Designing a minibinder against eukaryotic initiation factor 2 alpha

A tryptophan sits among the helices of this site on vertebrate eukaryotic translation initiation factor 2, subunit 1 alpha b, with other aromatic rings and charged side chains nearby. The binder, 87 residues long, meets this surface with its first two helices. All structures and binding effects described here are predicted by computer, and none has been measured.

Target sequence: ELVDFQGTCEDKFTKSKTVYSILRHVAEVLEYTKDEQLESLFQRTAWVFDEKYKKPGYGAYDVFKQAVSDPSILDGLDLTEEERDVLIDNINRRLTPQAVKIRADIEVACYGYEGIDAVKDALRAGLNCSTEAMPIKINLIAPPRYVMTTTTLERTEGLSVLHQAMTAIKERIEEKRGVFNVQMEPKVVTDTDETELQRQLERLERENAEVDGDDDAEEMEAKTDE

Starting binder: DERQQFFQIFRRLFRRHADDVNDRIFLKYIVRMVKFILEEIEEEEEDDEEEEEEFEEFQEIFEEFEERIDNLDDDSEELIEFLLELI

Here is the predicted structure of the unmutated complex.
Amino acid sequence: ELVDFQGTCEDKFTKSKTVYSILRHVAEVLEYTKDEQLESLFQRTAWVFDEKYKKPGYGAYDVFKQAVSDPSILDGLDLTEEERDVLIDNINRRLTPQAVKIRADIEVACYGYEGIDAVKDALRAGLNCSTEAMPIKINLIAPPRYVMTTTTLERTEGLSVLHQAMTAIKERIEEKRGVFNVQMEPKVVTDTDETELQRQLERLERENAEVDGDDDAEEMEAKTDE
Amino acid sequence: DERQQFFQIFRRLFRRHADDVNDRIFLKYIVRMVKFILEEIEEEEEDDEEEEEEFEEFQEIFEEFEERIDNLDDDSEELIEFLLELI
Repeated sequence: ELVDFQGTCEDKFTKSKTVYSILRHVAEVLEYTKDEQLESLFQRTAWVFDEKYKKPGYGAYDVFKQAVSDPSILDGLDLTEEERDVLIDNINRRLTPQAVKIRADIEVACYGYEGIDAVKDALRAGLNCSTEAMPIKINLIAPPRYVMTTTTLERTEGLSVLHQAMTAIKERIEEKRGVFNVQMEPKVVTDTDETELQRQLERLERENAEVDGDDDAEEMEAKTDE
Repeated sequence: DERQQFFQIFRRLFRRHADDVNDRIFLKYIVRMVKFILEEIEEEEEDDEEEEEEFEEFQEIFEEFEERIDNLDDDSEELIEFLLELI
């Protein structure tokens, strides 16, 4: 309960600060330089929603967050057309979820008669788990190792989608009597991890262009599933 | 006591973010939240006369603070220090 109370207070403070930051930036764009102008903007926007939902100081946050998806929720406010457009732009800029990148490393091989065709088929089964929200990319590092990535707004669902794709790949390659191993379970990657991966992939692309003109690994991207 | 816990949490958060939100309009906005939370705590606790008197003292303090925000005597940094010393 003590941890819940502290977390609740911190959440309300963060919501209040975010609402303030949005409206402050709106005022800057509109060149409102007097405190009375900024306060009037608050009274016509955030305070309206705070009163409506009985959450003084933080209730507007949830409404602004909903406005990212449905700007019409703001239509009842006493705003000029310019004020409304600027507010919507700043809400979108501030509250649109920031995407995270998720990575997993796998080994997929088939030593039988079907060889590379079996591997490509299995990898396509994994790519079929892609959605518009969670596009999956699979890149060859060095046979039999592949890296799987997705960029998503939903961390938990992104991790689940990669697990699902890995399961689909495993089932399909094992039907062909191939081998599947997990080198790294799905995890959210840092900027450092991403820079290192990008450099590694660029080096491999350069090496492939010099020796082997076949770039089938790039055909395994989600856009081929259209 | 939830009231004292709230003041400690709020004081820590406010000092952590003071550089980002050093503005009298933000102070006016956030105080509305603080007063509302304190009123909920007071209503949920089974109050006697002692706690009611303490709550009234806090309300007077916040009313004085709001008046200082409207006056131009102090800048926002001075207002922040005043609020933090009171809570």

Each variant is built from, and compared with, the best design so far, called the incumbent. Substitutions are always in the binder.

1. The first variant combines F10L, Y29L and R32Q. Binder F10 has no steady contact, and R32 rests on target W47. Y29 fills a pocket lined by target S16, V19, F42, A46 and W47, hydrogen bonding to D50 and the G57 backbone. Predicted affinity decreases sharply, and no reliable bound arrangement emerges. Losing the tyrosine's ring and hydroxyl is a plausible cause, though it is not isolated.

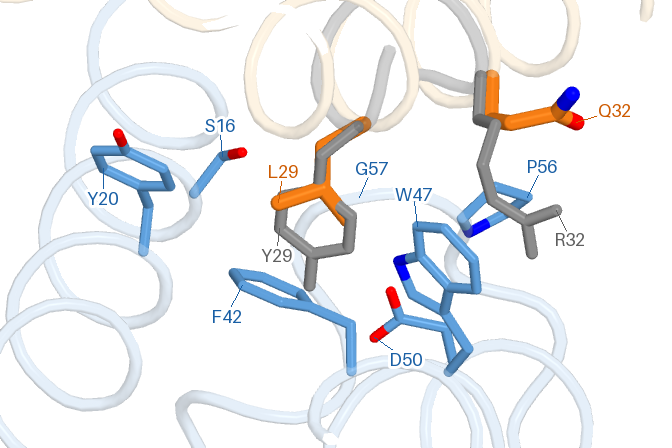
Y29L and R32Q near target F42, W47, D50 and G57, with old side chains gray, new ones orange and target residues blue. The close-ups each come from a single predicted structure, whose polar contacts are dashed; the description keeps to bonds found in a majority of the models.

2. I9T, L13S and M33D replace hydrophobic side chains. I9 touches target F5 and Q6, L13 touches E10 and F13, and M33 lies against K12, F13, G57 and Y58. The variant scores below the incumbent. T9 shifts toward target C9, and S13 and D33 form hydrogen bonds, but both leave target F13. D33 also approaches target D50, which loses its bond to binder Y29. The new polar contacts probably cannot repay the lost packing and added repulsion.

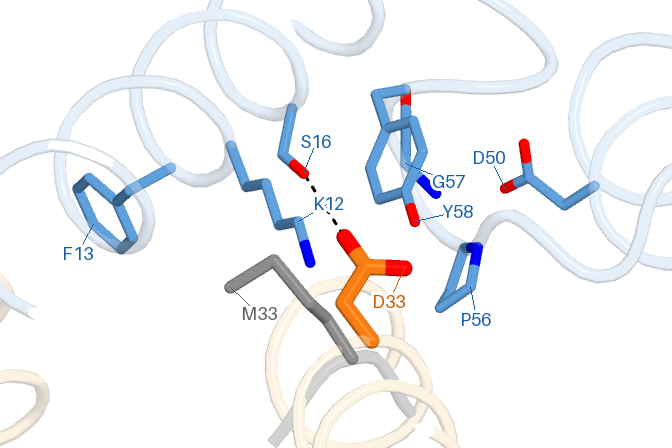
M33D among target K12, F13, S16, D50 and G57.

3. I9T now comes with F6Y and K28E. Binder F6 contacts target F5 and C9, I9 contacts F5 and Q6, and K28 forms a salt bridge with E39. Computed binding goes down. T9 keeps the isoleucine's partners, while Y6 trades target C9 for L2. E28 puts a negative charge beside target E39, and turning attraction into repulsion is the likeliest cost.

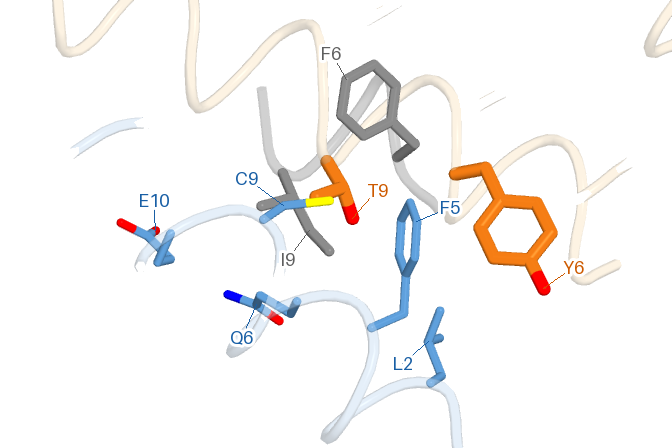
I9T and F6Y beside target L2, F5, Q6 and C9.

4. L13A, F14A and K28F alter two regions. Binder L13 and F14 both lean on target F13, and K28 pairs with target E39. The substitutions are predicted to impair binding severely, leaving no dependable model of the complex. Alanines are presumably too small to cover the target's ring, and phenylalanine cannot form a salt bridge.

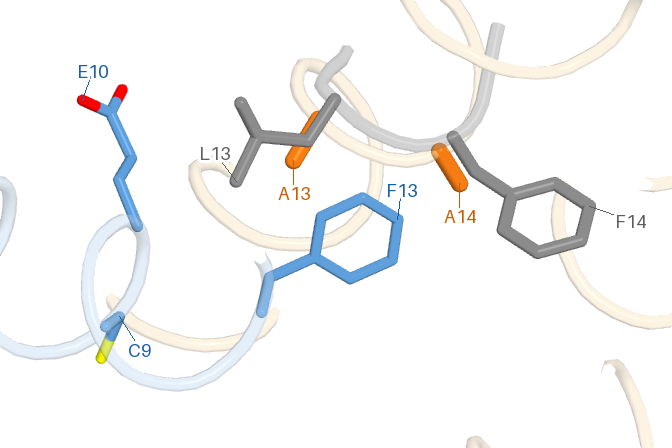
L13A and F14A facing target C9, E10 and F13.

5. D1S and E2R change the binder's N terminus, alongside I9T. D1 has no lasting contact, E2 grazes target F5, and I9 touches F5 and Q6. Predicted affinity increases, and this variant becomes the incumbent. R2 settles against target F5, S1 stays free, and T9 only brushes Q6, C9 and E10. Shedding negative charge near the target's acidic N-terminal region may help, but no single substitution can be credited.

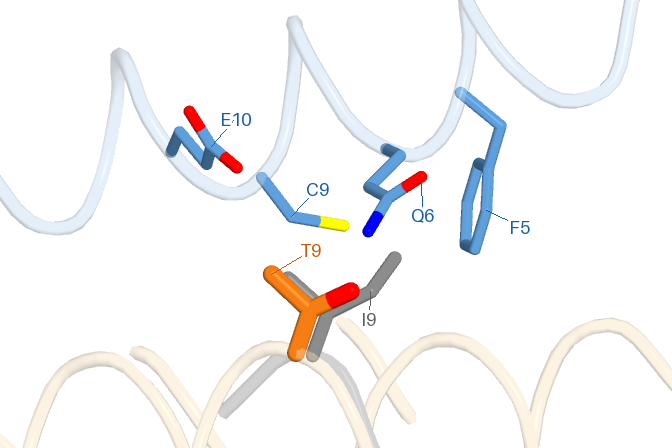
I9T near target F5, Q6, C9 and E10.

6. Y29E alone replaces the tyrosine that occupies the pocket around target F42 and W47 and bonds to D50. The modelled interface deteriorates. Glutamate still reaches F42 and hydrogen bonds to W47, but it leaves S16, V19, A46 and G57 and sits near the like charge of D50. A new salt bridge from binder R32 to target D50 does not compensate. The pocket appears to prefer a large, neutral ring.

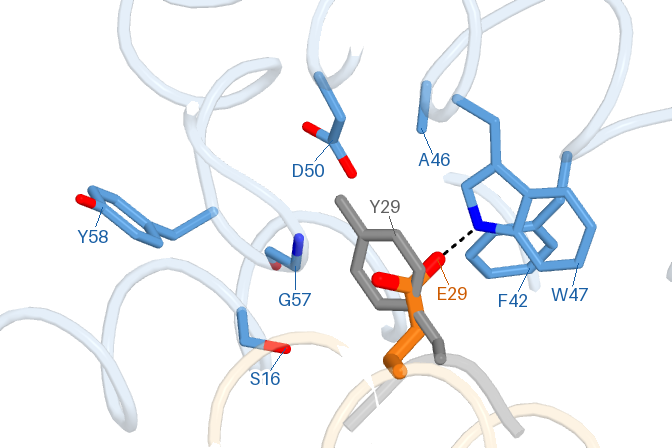
Y29E in the pocket of target S16, F42, A46, W47 and D50.

7. The next substitutions are F6L, L13P and I37V. F6 touches target F5 and C9, L13 touches E10 and F13, and I37 touches K12. Computed binding falls steeply. L6 loses steady contact, while P13 and V37 keep their predecessors' partners. Proline lacks the backbone NH needed for helical hydrogen bonding, so it may distort the first helix, a cost that contacts alone would not reveal.

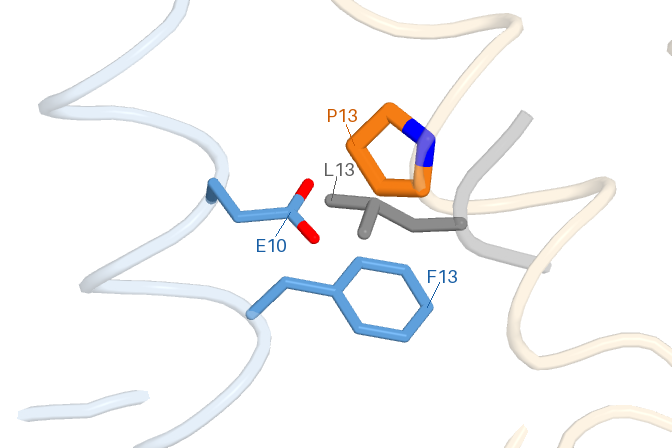
L13P beside target E10 and F13.

8. R24K, F26Y and K28G fall at the start of the second helix. Binder R24 skims target D35, F26 lies against Y20, and K28 pairs with E39. This variant scores far below the incumbent. Y26 adds contact with target K17, but neither K24 nor G28 holds on to the target. Glycine removes the salt bridge and tends to loosen helices, making it the leading suspect.

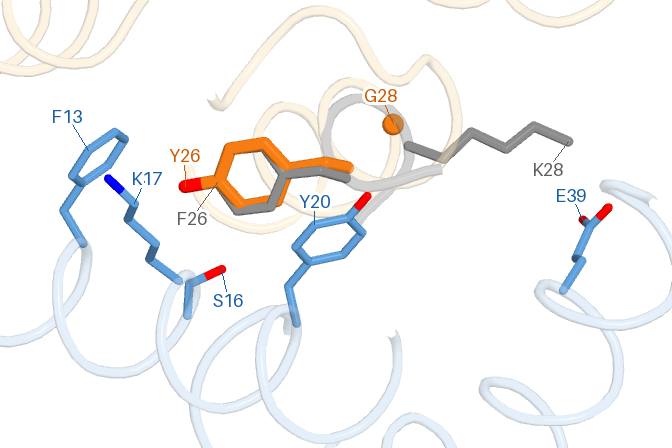
F26Y and K28G with target K17, Y20 and E39.

9. F10Y, R24W and F26I rearrange the aromatic residues. Binder F10 now touches target F13, R24 is at the edge of D35, and F26 meets Y20. Predicted affinity decreases. Y10 adds target C9, W24 remains marginal, and I26 still meets Y20. Elsewhere, binder R12 loses a salt bridge to target E10 as R16 gains one. These exchanges do not clearly explain the decline.

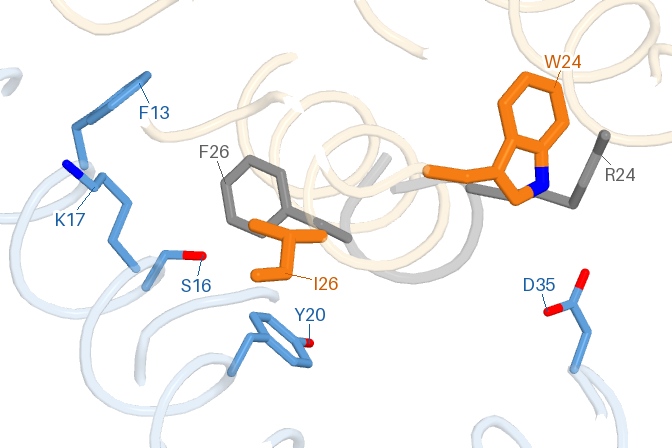
F26I and R24W near target K17, Y20 and D35.

10. M33L alone changes the residue lying between target K12, F13, G57 and Y58. The modelled interface improves, and L33 is carried forward. Leucine keeps only K12 and Y58, although binder F26 gains contact with target F13 and F10 with C9. A shorter, less flexible hydrophobic side chain may let the helices seat better.

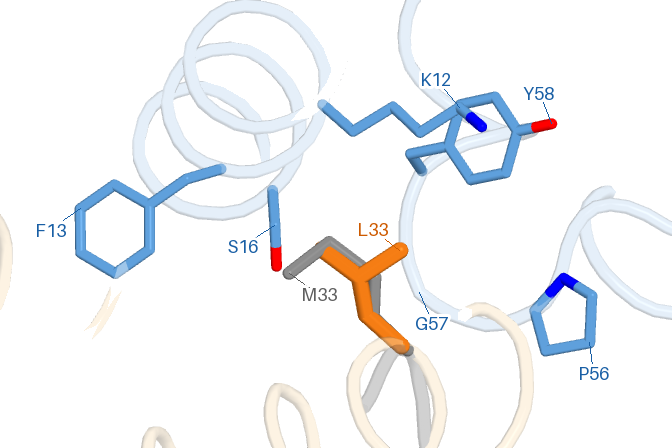
M33L between target K12, F13, G57 and Y58.

11. Y29E is combined with Q5M and F36Y. Y29 fills its pocket, Q5 touches target L2 and F5, and F36 rests on P56 and Y58. Computed binding goes down. M5 adds target Q6 and Y36 keeps the same partners, while E29 again vacates much of the pocket and faces D50. Since Y29E scores below the incumbent on its own in variant 6, it probably accounts for this loss.

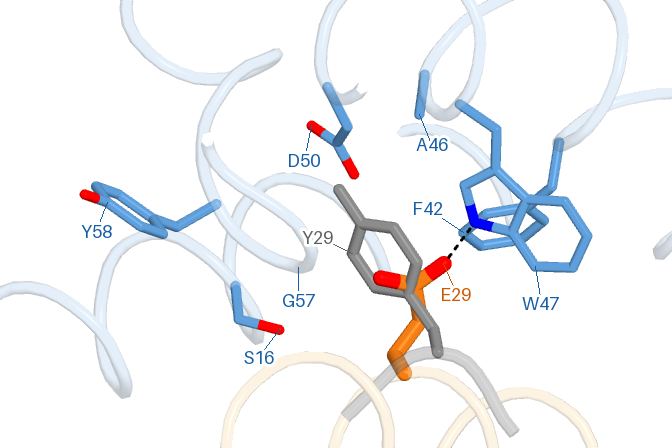
Y29E near target F42, W47, D50 and G57.

12. Q5M is paired with F6Q and R32V. Q5 contacts target L2 and F5, F6 contacts F5 and C9, and R32 contacts W47 and P56. The variant scores above the incumbent and replaces it. M5 has no steady partner, Q6 retains target F5, and V32 retains P56. Binder T9 and F10 now reach target F5, and R12 hydrogen bonds to target Q6. The first helix may sit more favorably, though the individual contributions are unresolved.

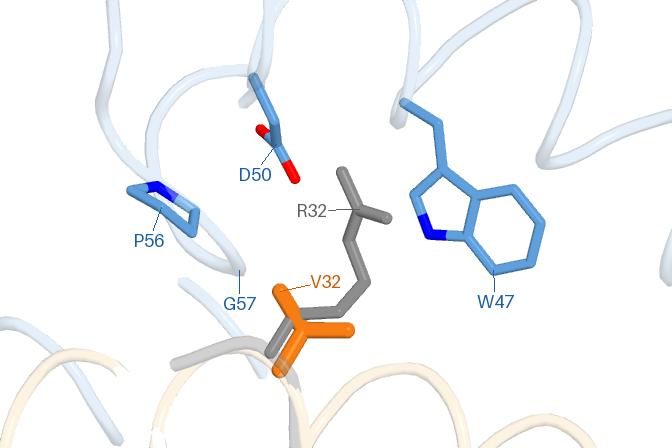
R32V beside target W47 and P56.

13. I25M, Y29E and E60R are made together. I25 touches target D35, L38, E39 and F42, Y29 anchors the pocket, and E60, on the third helix, has no steady contact. The combination is predicted to impair binding. M25 exchanges target D35 for W47, and R60 stays clear. E29 bonds to W47 but once more lies near D50, which points to the same mismatch of shape and charge.

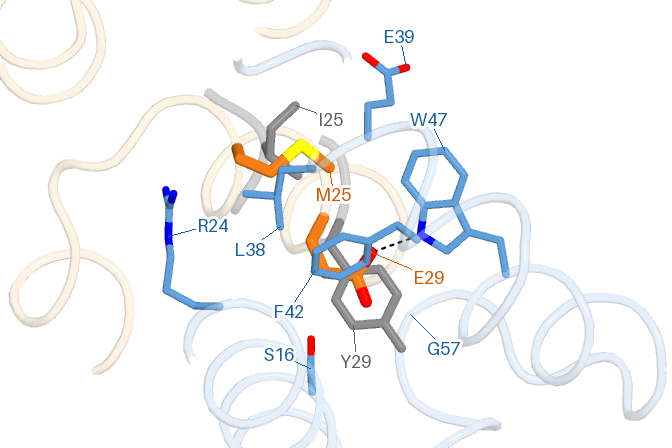
Y29E and I25M near target L38, E39, F42 and W47.

14. L33F enlarges a side chain that, in this incumbent, touches target K12, F13, G57 and Y58. Predicted affinity decreases. The ring adds target S16 and P56, but binder F36 loses target Y58 and I37 loses F13. The extra bulk seems to displace its neighbors, so more contacts at one position need not mean a better fit.

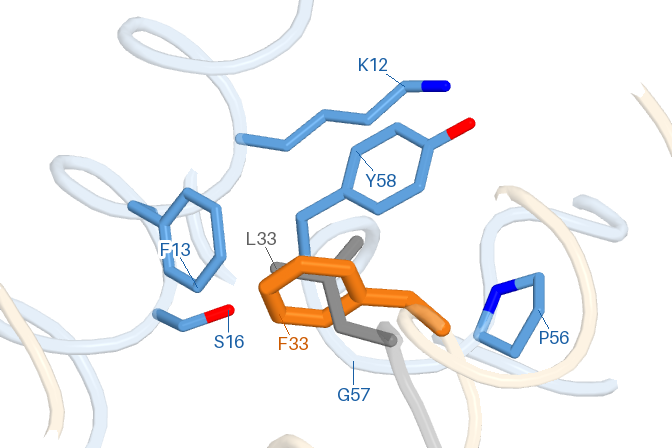
L33F among target K12, F13, S16, P56 and Y58.

15. I25M alone replaces the isoleucine against target D35, L38, E39 and F42. Computed binding is essentially unchanged, and the incumbent stays. Methionine gives up D35 and reaches W47, apparently an even trade. This supports Y29E as the main liability in variant 13.

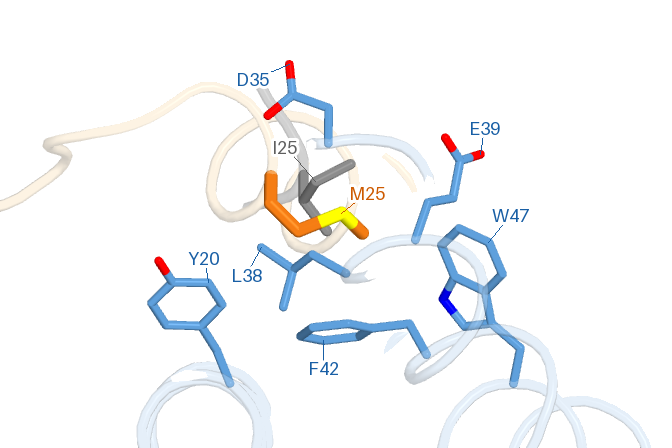
I25M beside target D35, L38, E39, F42 and W47.

The best design is variant 12, carrying D1S, E2R, Q5M, F6Q, I9T, R32V and M33L. It scores far above the starting binder, and its interface is modelled with confidence.

Final binder: SRRQMQFQTFRRLFRRHADDVNDRIFLKYIVVLVKFILEEIEEEEEDDEEEEEEFEEFQEIFEEFEERIDNLDDDSEELIEFLLELI

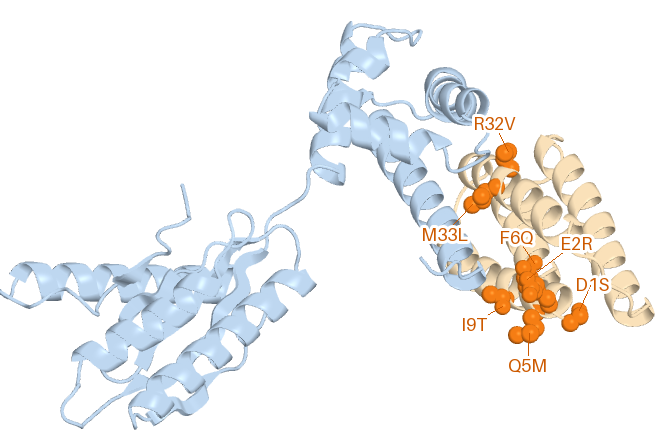
The final complex, with the target pale blue, the binder pale orange and side chains that differ from the start as orange spheres.

The predictions favor tyrosine at binder position 29, filling the pocket by target F42 and W47 and bonding to D50 and G57. They favor a medium hydrophobic side chain at 33, with leucine above methionine and phenylalanine, while 25 accepts isoleucine or methionine. Evidence from combined substitutions also favors hydrophobic cover of target F13 by binder L13 and F14, and a positive charge at 28 opposite target E39. Binder R16, D20, D23 and E40 add salt bridges to target E10, K17, R24 and K12, respectively, though these positions are untested. Positions 6 and 9 tolerate polar side chains. The predictions argue against acidic residues near target D50 or E39, extra bulk at 33, and probably proline or glycine within the binding helices.